# An antibody Fv against a Nif11 domain-containing protein

Our target is a Nif11 domain-containing protein from Spirochaeta isovalerica: MKNFIDFIIDAAKDSKLSDEFSSHVNESSHQTISSWFKEKGYDVHENECKKIIDNKDSLSSKNLGLYPY

We start from this Fv, its heavy chain (HC) and light chain (LC) each numbered sequentially: VH: EVQLEQSGAELMKPGASVKISCKATGYTFTKSAIEWIKQRPGHSLEWIGEIGPKSGLTYYNEKVKGKVTFTADASSNTAYMQLSSLTSEDSAVYYCARGGSVLDYWGQGTTLTVSS VL: DIELTQSPATLSVTPGDSVSLSCRASQSVDDFLHWYQQKSHESPRLLIKYATTLESGIPSRFSGSGSGTDFTLSINSVETEDFGVYFCQQDFGLPATFGGGTKLDIK

This is the structural model for those sequences.
């Protein structure tokens, strides 16, 4: 199963995956984000999902390159 | 100040459908999930699921699959939960809550009574 | 589903007593365990998040401890406004689940 770094690499190549991530980061609970990662084939620990939620403004910005258009 | 105001109590017949509303004020509605919780007398609180208010992404507890439908209207800052094919087991108080991280703000609850 | 077992079911105390309420998870939830207070005819109110972090606006007589499977909510010198039902909740895994509650009653 792929990890979060693998996810970032894959999302850089797949705008649909990147858009889904942005929606989840902005609008979903961490348990739901964790479940979504698992469904997509990524092993992202719940503590990592909490960090994602705690930092969602930065992760949705163009600084990461995963922002929606 | 964050507030979630729910629609009023409902008295319904078995087999009917009902739609409960949850209007959010005091924060950016599209930046947090709205989560729904059921509380029956004599039972534990039960997480029903959540909706992403802008995207419409929904997640349901498997126990309520086919019973419950979530919708949201970002223009009115309102989330909705529809329950179908009502039975006496659906009689409960239903809460909406602001999610995303922790359930930090709860609506006042909507009492649903299903009786024959 | 992750089960949360709260004990005792009811706890009768006099104002000024100090109490501890237990919540035990059927598997580890790390620190993804939260405590809520529900008074009669009210919605739940968040008290403690992530096992130990006091929510803003909650009196300091409330504290939380534990991790993994065993968690405790402590109330130092109970006040009359503290009577009600206390629920623990985990959101480590889907679906989120709640304990059955501990009712804190006046003796």
């Amino acid at each position: 199963m792929k990890n979060f770094i693998d996810f970032i690499i894959d999302a850089a190549k797949d705008s649909k995956l990147s858009d889904e991530f942005s929606s989840h980061v902005n609008e979903s609970s961490h348990q739901t984000i964790s479940s979504w990662f698992k469904e997509k084939g990524y092993d992202v620990h719940e503590n990592e999902c909490k960090k994602i939620i705690d930092n969602k403004d930065s992760l949705s910005s163009k600084n990461l390159g995963l922002y929606p258009y | 100040e964050v507030q979630l105001e729910q629609s009023g109590a409902e008295l319904m017949k078995p087999g009917a459908s009902v739609k409960i509303s949850c209007k959010a004020t005091g924060y950016t509605f599209t930046k947090s999930a709205i989560e729904w919780i059921k509380q029956r007398p004599g039972h534990s609180l039960e997480w029903i699921g959540e909706i992403g208010p802008k995207s419409g992404l929904t997640y349901y507890n498997e126990k309520v699959k086919g019973k419950v439908t979530f919708t949201a209207d970002a223009s009115s800052n309102t989330a909705y939960m529809q329950l179908s094919s009502l039975t006496s087991e659906d009689s409960a108080v239903y809460y909406c809550a602001r999610g995303g991280s922790v359930l930090d703000y709860w609506g006042q609850g909507t009492t649903l009574t299903v009786s024959s | 589903d992750i089960e949360l077992t709260q004990s005792p079911a009811t706890l009768s105390v006099t104002p000024g007593d100090s109490v501890s309420l237990s919540c035990r998870a059927s598997q580890s939830v790390d620190d993804f365990l939260h405590w809520y207070q529900q008074k009669s005819h009210e919605s739940p109110r968040l008290l403690i998040k992530y096992a130990t972090t006091l929510e803003s606006g909650i009196p300091s007589r409330f504290s939380g401890s534990g991790s993994g499977t065993d968690f405790t909510l402590s109330i130092n010198s109970v006040e009359t406004e503290d009577f009600g039902v206390y629920f623990c909740q985990q959101d480590f895994g889907l679906p989120a689940t709640f304990g059955g509650g501990t009712k804190l009653d006046i003796k």

We judge each sequence change by how a predicted interface scores, so structures and outcomes alike are computed rather than measured.

## CDR-H2 and the neighboring loops

Let's begin with HC L57G and LC F32V. The leucine rests against target H24, while the phenylalanine lies across target H30, E46, N47 and K50. This mutant is far inferior by the score, and the starting sequence remains our working design. No reliable binding pose emerges. Both edits strip away contact surface, a plausible cause, but we cannot divide the blame.

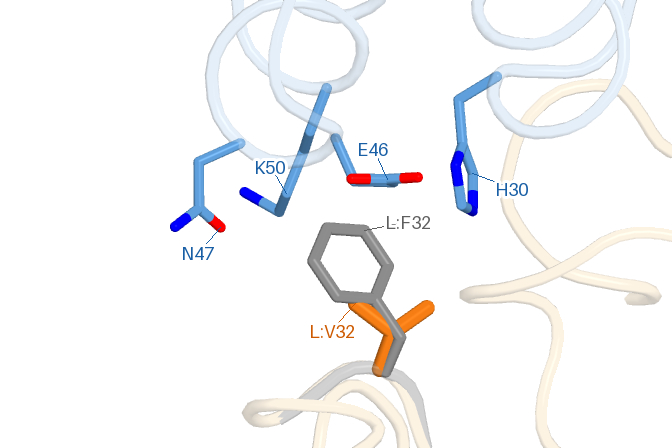
LC F32V is overlaid on the earlier pose near target H30, E46, N47 and K50, with the old side chain gray, the new one orange and target residues blue. Dashes in these pictures mark polar contacts in a single prediction; the text follows the consensus of the predictions, so the two can differ.

Next come HC I51M, where the isoleucine has no lasting target contact, and HC S101E, where the serine grazes target H30. The pair is predicted to weaken binding. The methionine makes no steady contact either, the glutamate lands near target D54, and HC Y59 stops packing against target H24. Repulsion between the two acids is the likeliest explanation.

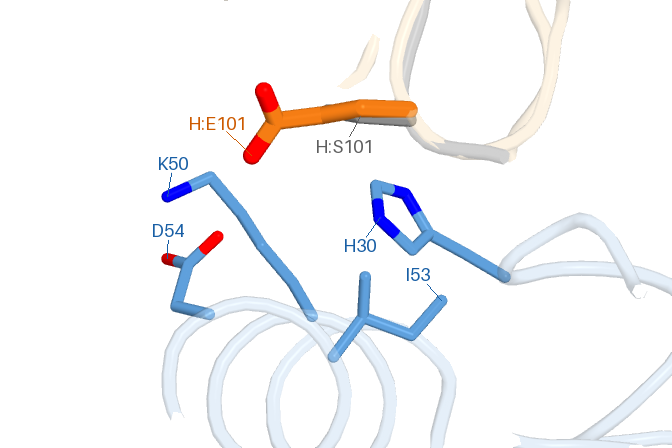
HC S101E is shown with target H30, K50, I53 and D54.

Now take a single edit, HC G52T, at a CDR-H2 glycine that just brushes target E27. Predicted binding weakens sharply, and the mutant has no dependable pose. So a slight contact can still mark a sensitive position. Glycine takes little room and allows unusual backbone angles, and a branched threonine probably crowds or reshapes the loop that holds target E27.

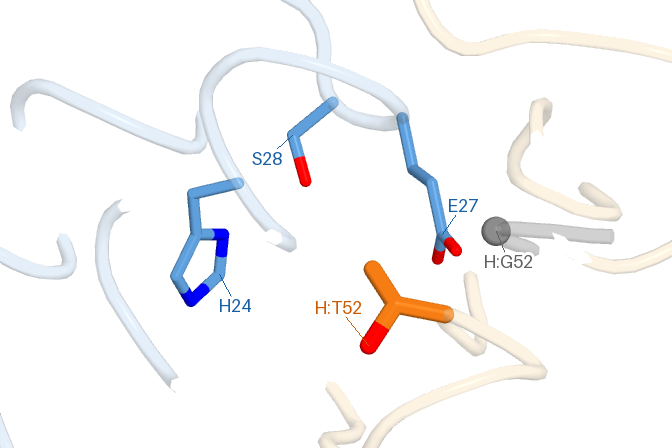
HC G52T is shown with target H24, E27 and S28.

## CDR-L3 and the loops around target E27

LC D91K reverses the charge of an aspartate that leans on target H30 and hydrogen-bonds to it through both side chain and backbone. By the score, the mutant is about level, so we keep the working design. Lysine retains the backbone bond and lies against target H30 and Q31. The side-chain bond goes, as do HC Y59's packing with target H24 and LC A96's backbone bond to target Q31. Apparently this position does not need an acid.

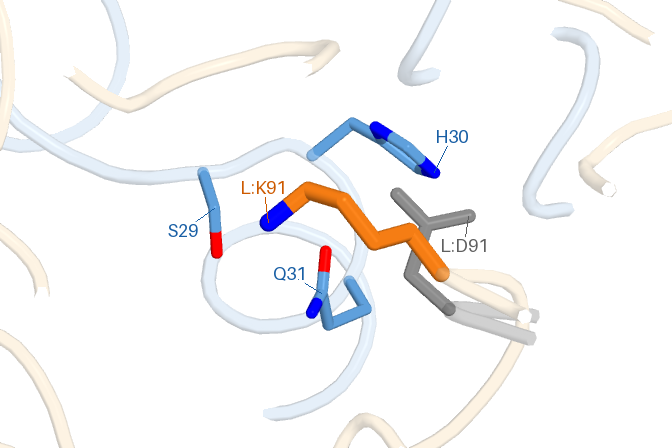
LC D91K is shown with target S29, H30 and Q31.

Here four edits arrive together: HC S32N, G52P and L57F, with LC D31T. HC S32 skims target N26 and E27, HC G52 is beside target E27, HC L57 meets target H24, and LC D31 grazes target N47. The mutant is far inferior by the score and cannot be placed with confidence. Having seen threonine at HC 52, we might suspect the rigid proline, though any of the others could contribute.

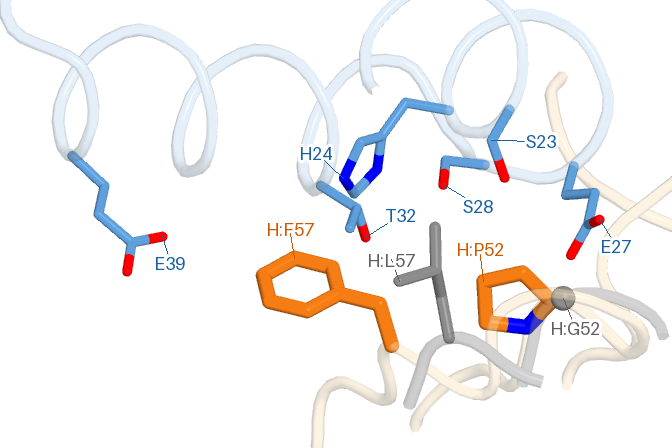
HC L57F and G52P are shown with target S23, H24, E27, S28, T32 and E39.

Consider HC S32T, A33L, I51H and Y59I. HC S32 lightly touches target N26 and E27, and HC I51 has no steady partner. HC A33 shares a backbone hydrogen bond with target E27 and sits against target S28. HC Y59 hydrogen-bonds to target H24 and covers both it and target T32. The set is predicted to weaken binding severely, leaving no trustworthy pose. Leucine may be too bulky for the alanine's space, and isoleucine lacks the tyrosine's ring and hydroxyl.

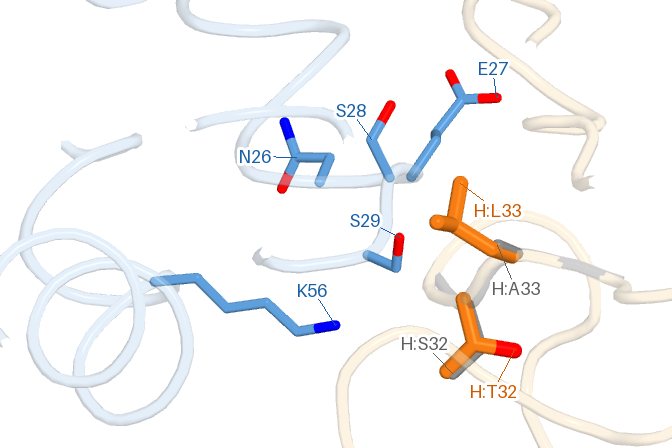
HC A33L and S32T are overlaid on the earlier pose near target N26, E27, S28, S29 and K56.

We move to HC S32G, at the serine beside target N26 and E27, with LC F32L, at the ring spanning target H30, E46, N47 and K50. This mutant is inferior by the score. The glycine makes a backbone hydrogen bond with target N26, while the leucine keeps the ring's partners except for target N47. Reduced coverage may be the cost, or glycine may loosen CDR-H1.

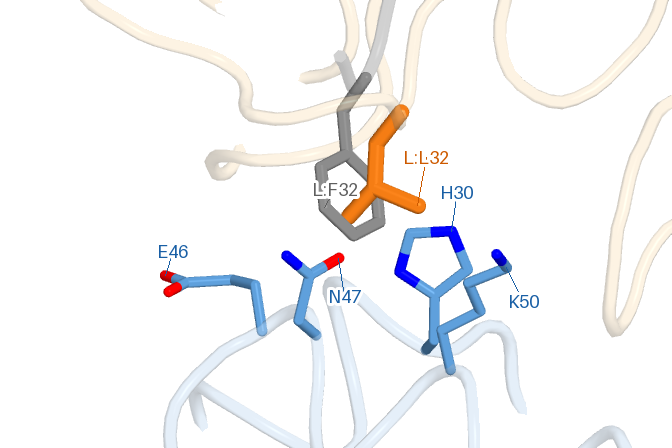
LC F32L is shown with target H30, E46, N47 and K50.

Now we combine HC K31F and L57K with LC D91T and L94V. HC K31 bonds through its backbone to target K56, and HC L57 rests on target H24. LC D91 holds target H30, and LC L94 lies against target Q31. The prediction is weaker binding. With no reliable pose, we have no contacts to explain it, and we cannot count the result against any one edit.

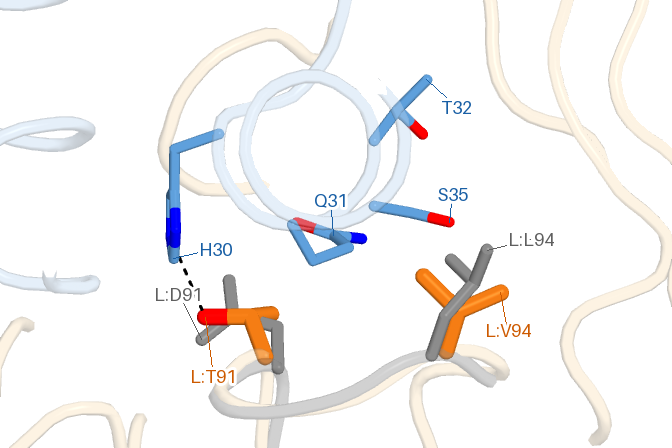
LC D91T and L94V are shown with target H30, Q31, T32 and S35.

## CDR-L1 and the LC edge

LC D31E lengthens an acid that only just reaches target N47. The score is essentially unchanged, and the edit is not kept. The glutamate finds no steady partner, which suggests that the original contact contributes little.

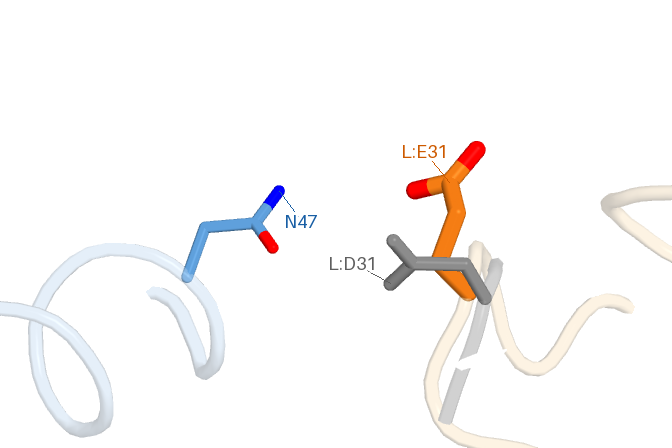
LC D31E is shown with target N47.

What about HC S32P with LC F32Y? Again the old residues are the serine next to target N26 and E27 and the ring over target H30, E46, N47 and K50. The pair is predicted to weaken binding greatly, and no convincing pose appears. Proline could distort CDR-H1, or the added hydroxyl could be hard to accommodate. We cannot separate the two.

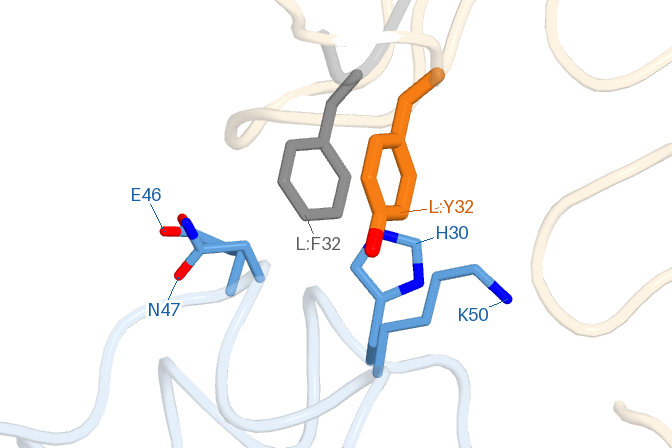
LC F32Y is shown with target H30, E46, N47 and K50.

LC L94I moves the branch point of a side chain that rests on target Q31. By the score it is roughly a tie, so leucine stays. Isoleucine makes glancing contact with target Q31, T32 and S35, and these light touches seem to be worth about as much as the firmer one.

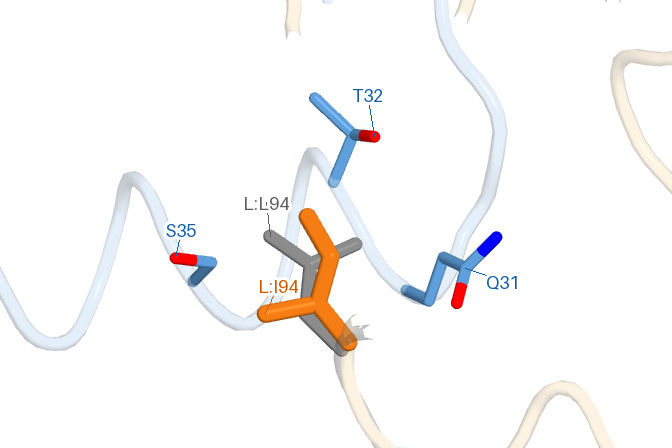
LC L94I is shown with target Q31, T32 and S35.

## CDR-H1 and the target residues it faces

HC K31R exchanges one base for another, where the lysine's contact is a backbone hydrogen bond to target K56. The edit is predicted to strengthen binding, and this mutant becomes the working design. Arginine keeps that bond and adds a hydrogen bond to target N26 and a salt bridge with target D57. Its broad guanidinium group can serve several partners at once, which probably outweighs the nearby positive charge of target K56.

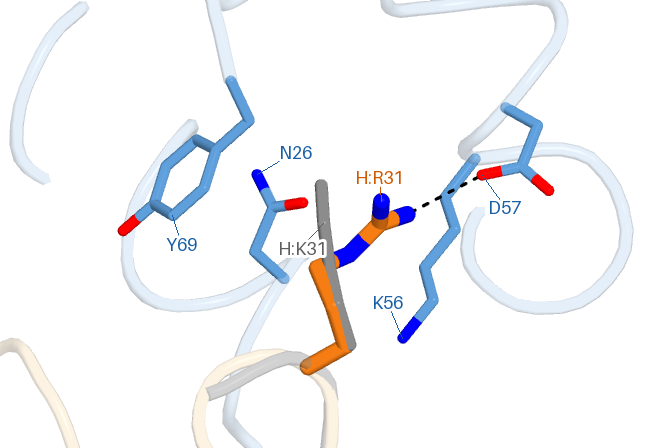
HC K31R is shown with target N26, K56, D57 and Y69.

Onto that design go HC A33P and LC D91T. The alanine has its backbone bond to target E27 and its contact with target S28, while the aspartate packs and hydrogen-bonds with target H30. The mutant is superior by the score, and both edits carry forward.

Proline has no amide hydrogen, and the backbone bond disappears, but its ring fits against target E27 and S28. Threonine still hydrogen-bonds to target H30, without the packing, and LC A96 loses its backbone bond to target Q31. A snug, stiffer CDR-H1 may repay those losses, although neither edit is tested alone.

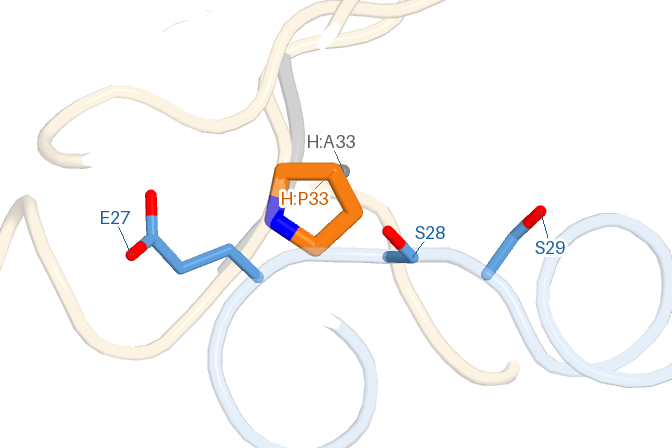
HC A33P is shown with target E27, S28 and S29.

## CDR-H2 and the LC face near target K50

Next we have HC K54L, at a lysine whose backbone bonds to target E27, and LC F32W, at the ring over target H30, E46, N47 and K50. Predicted binding is weaker. Leucine keeps the backbone bond, and tryptophan keeps the packing while adding a hydrogen bond to target N47. Elsewhere, though, HC Y59 loses its bond to target H24 and its packing with target T32, and LC T91 loses its bond to target H30. Perhaps the larger ring shifts the whole fit, or the lysine's charge is missed near target E27.

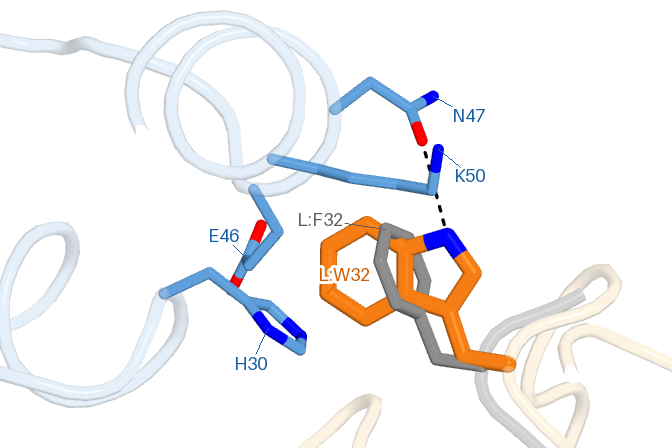
LC F32W is shown with target H30, E46, N47 and K50.

LC D31Q and Y50E replace the aspartate grazing target N47 and the tyrosine lying against target K50. Predicted binding is about the same, and neither edit is adopted. Glutamine hydrogen-bonds to target N47, and glutamate forms a salt bridge with target K50. Such polar pairs compete with water, so they may only make up for the lost aromatic packing.

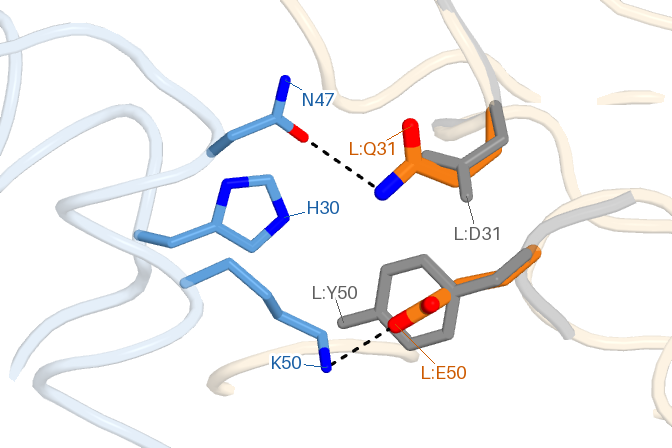
LC Y50E and D31Q are shown with target H30, N47 and K50.

Now look at HC E50Y with LC F92N. The glutamate hydrogen-bonds to target S29, at both backbone and side chain, and to target T32, which it also presses against. The phenylalanine rests on target E46. By the score this mutant is far inferior, and its pose is uncertain. A tyrosine is unlikely to reproduce the carboxylate's network, and asparagine offers much less surface than a ring, so either loss could matter.

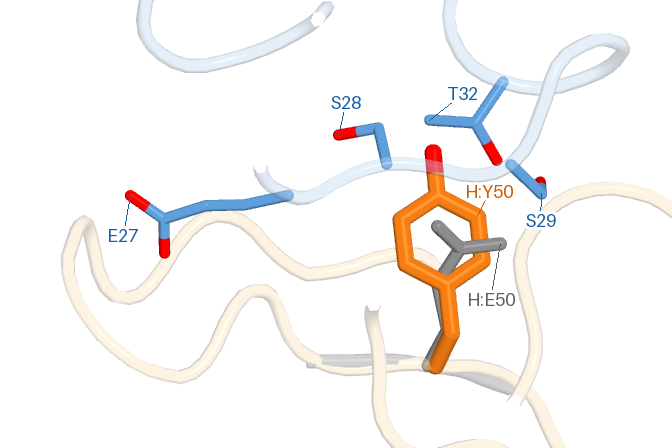
HC E50Y is overlaid on the earlier pose near target E27, S28, S29 and T32.

Take HC L57Q and G99S together with LC D30E and A96T. HC L57 lies against target H24, HC G99 has no steady contact, and LC D30 and A96 brush target N47 and Q31, respectively. The combination is predicted to strengthen binding and becomes the working design.

Glutamine still rests on target H24, and the longer glutamate reaches target H45 with a hydrogen bond. The serine and threonine only graze target S29 and Q31. Around them, LC Y50 gains a bond to target H30, LC T91 settles against target Q31, and LC L94 meets target S35. HC S32 and G100 give up backbone bonds to target N26 and H30. This looks like a modest reseating of the interface, for which no single edit can take credit.

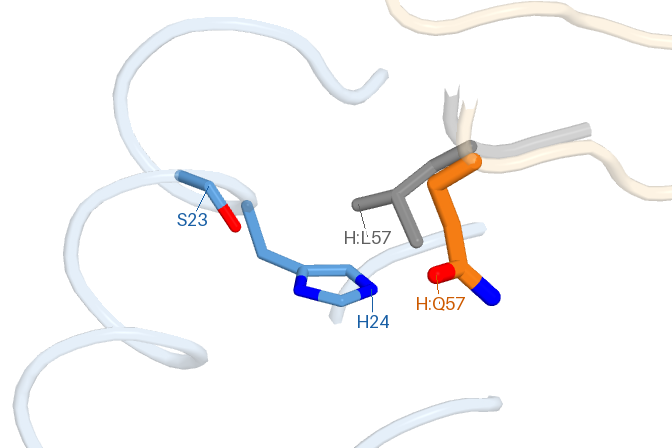
HC L57Q is shown with target S23 and H24.

## What the predictions favor

That mutant is the best overall, far superior to the start by the score and with a confidently predicted interface. It carries HC K31R, A33P, L57Q and G99S, and LC D30E, D91T and A96T.

Here is its sequence: VH: EVQLEQSGAELMKPGASVKISCKATGYTFTRSPIEWIKQRPGHSLEWIGEIGPKSGQTYYNEKVKGKVTFTADASSNTAYMQLSSLTSEDSAVYYCARSGSVLDYWGQGTTLTVSS VL: DIELTQSPATLSVTPGDSVSLSCRASQSVEDFLHWYQQKSHESPRLLIKYATTLESGIPSRFSGSGSGTDFTLSINSVETEDFGVYFCQQTFGLPTTFGGGTKLDIK

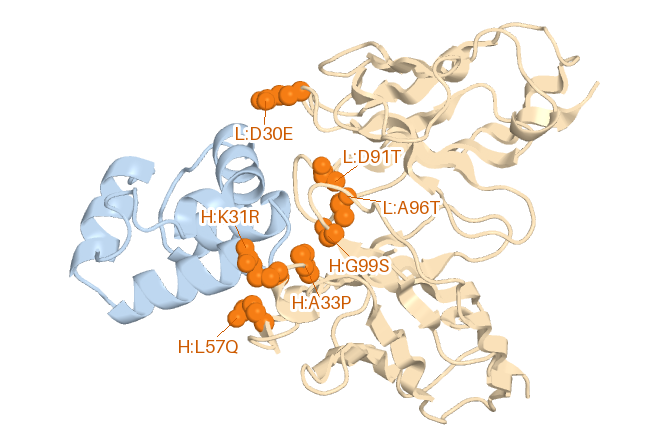
The whole final complex is shown with the target pale blue, the binder pale orange and the side chains that differ from the start as orange spheres.

The predictions favor close, largely polar contacts along target H24 to T32. HC P33 and P53 fit against target E27, while HC K54 and S55 hydrogen-bond to it. The carboxylate of HC E50 engages target S29 and T32, and the aromatic HC Y59 covers target H24 and T32, with HC Q57 alongside. Arginine at HC 31, reaching target N26 and D57, is the only gain isolated to one edit.

On the LC side, the predictions favor aromatic cover from LC F32, Y50 and F92 over target H30, E46, N47 and K50, with LC E30 reaching target H45. LC 31 and 91 tolerate changes of charge, and LC 94 accepts leucine or isoleucine.

The clearest thing to avoid is replacing the glycine at HC 52. An acid at HC 101 also looks unfavorable, since the serine there ends up hydrogen-bonded to target D54. Every mutant that alters HC S32, E50 or Y59, or LC F32 or F92, is inferior by the score, though always with other edits present, so keeping those residues is the cautious choice.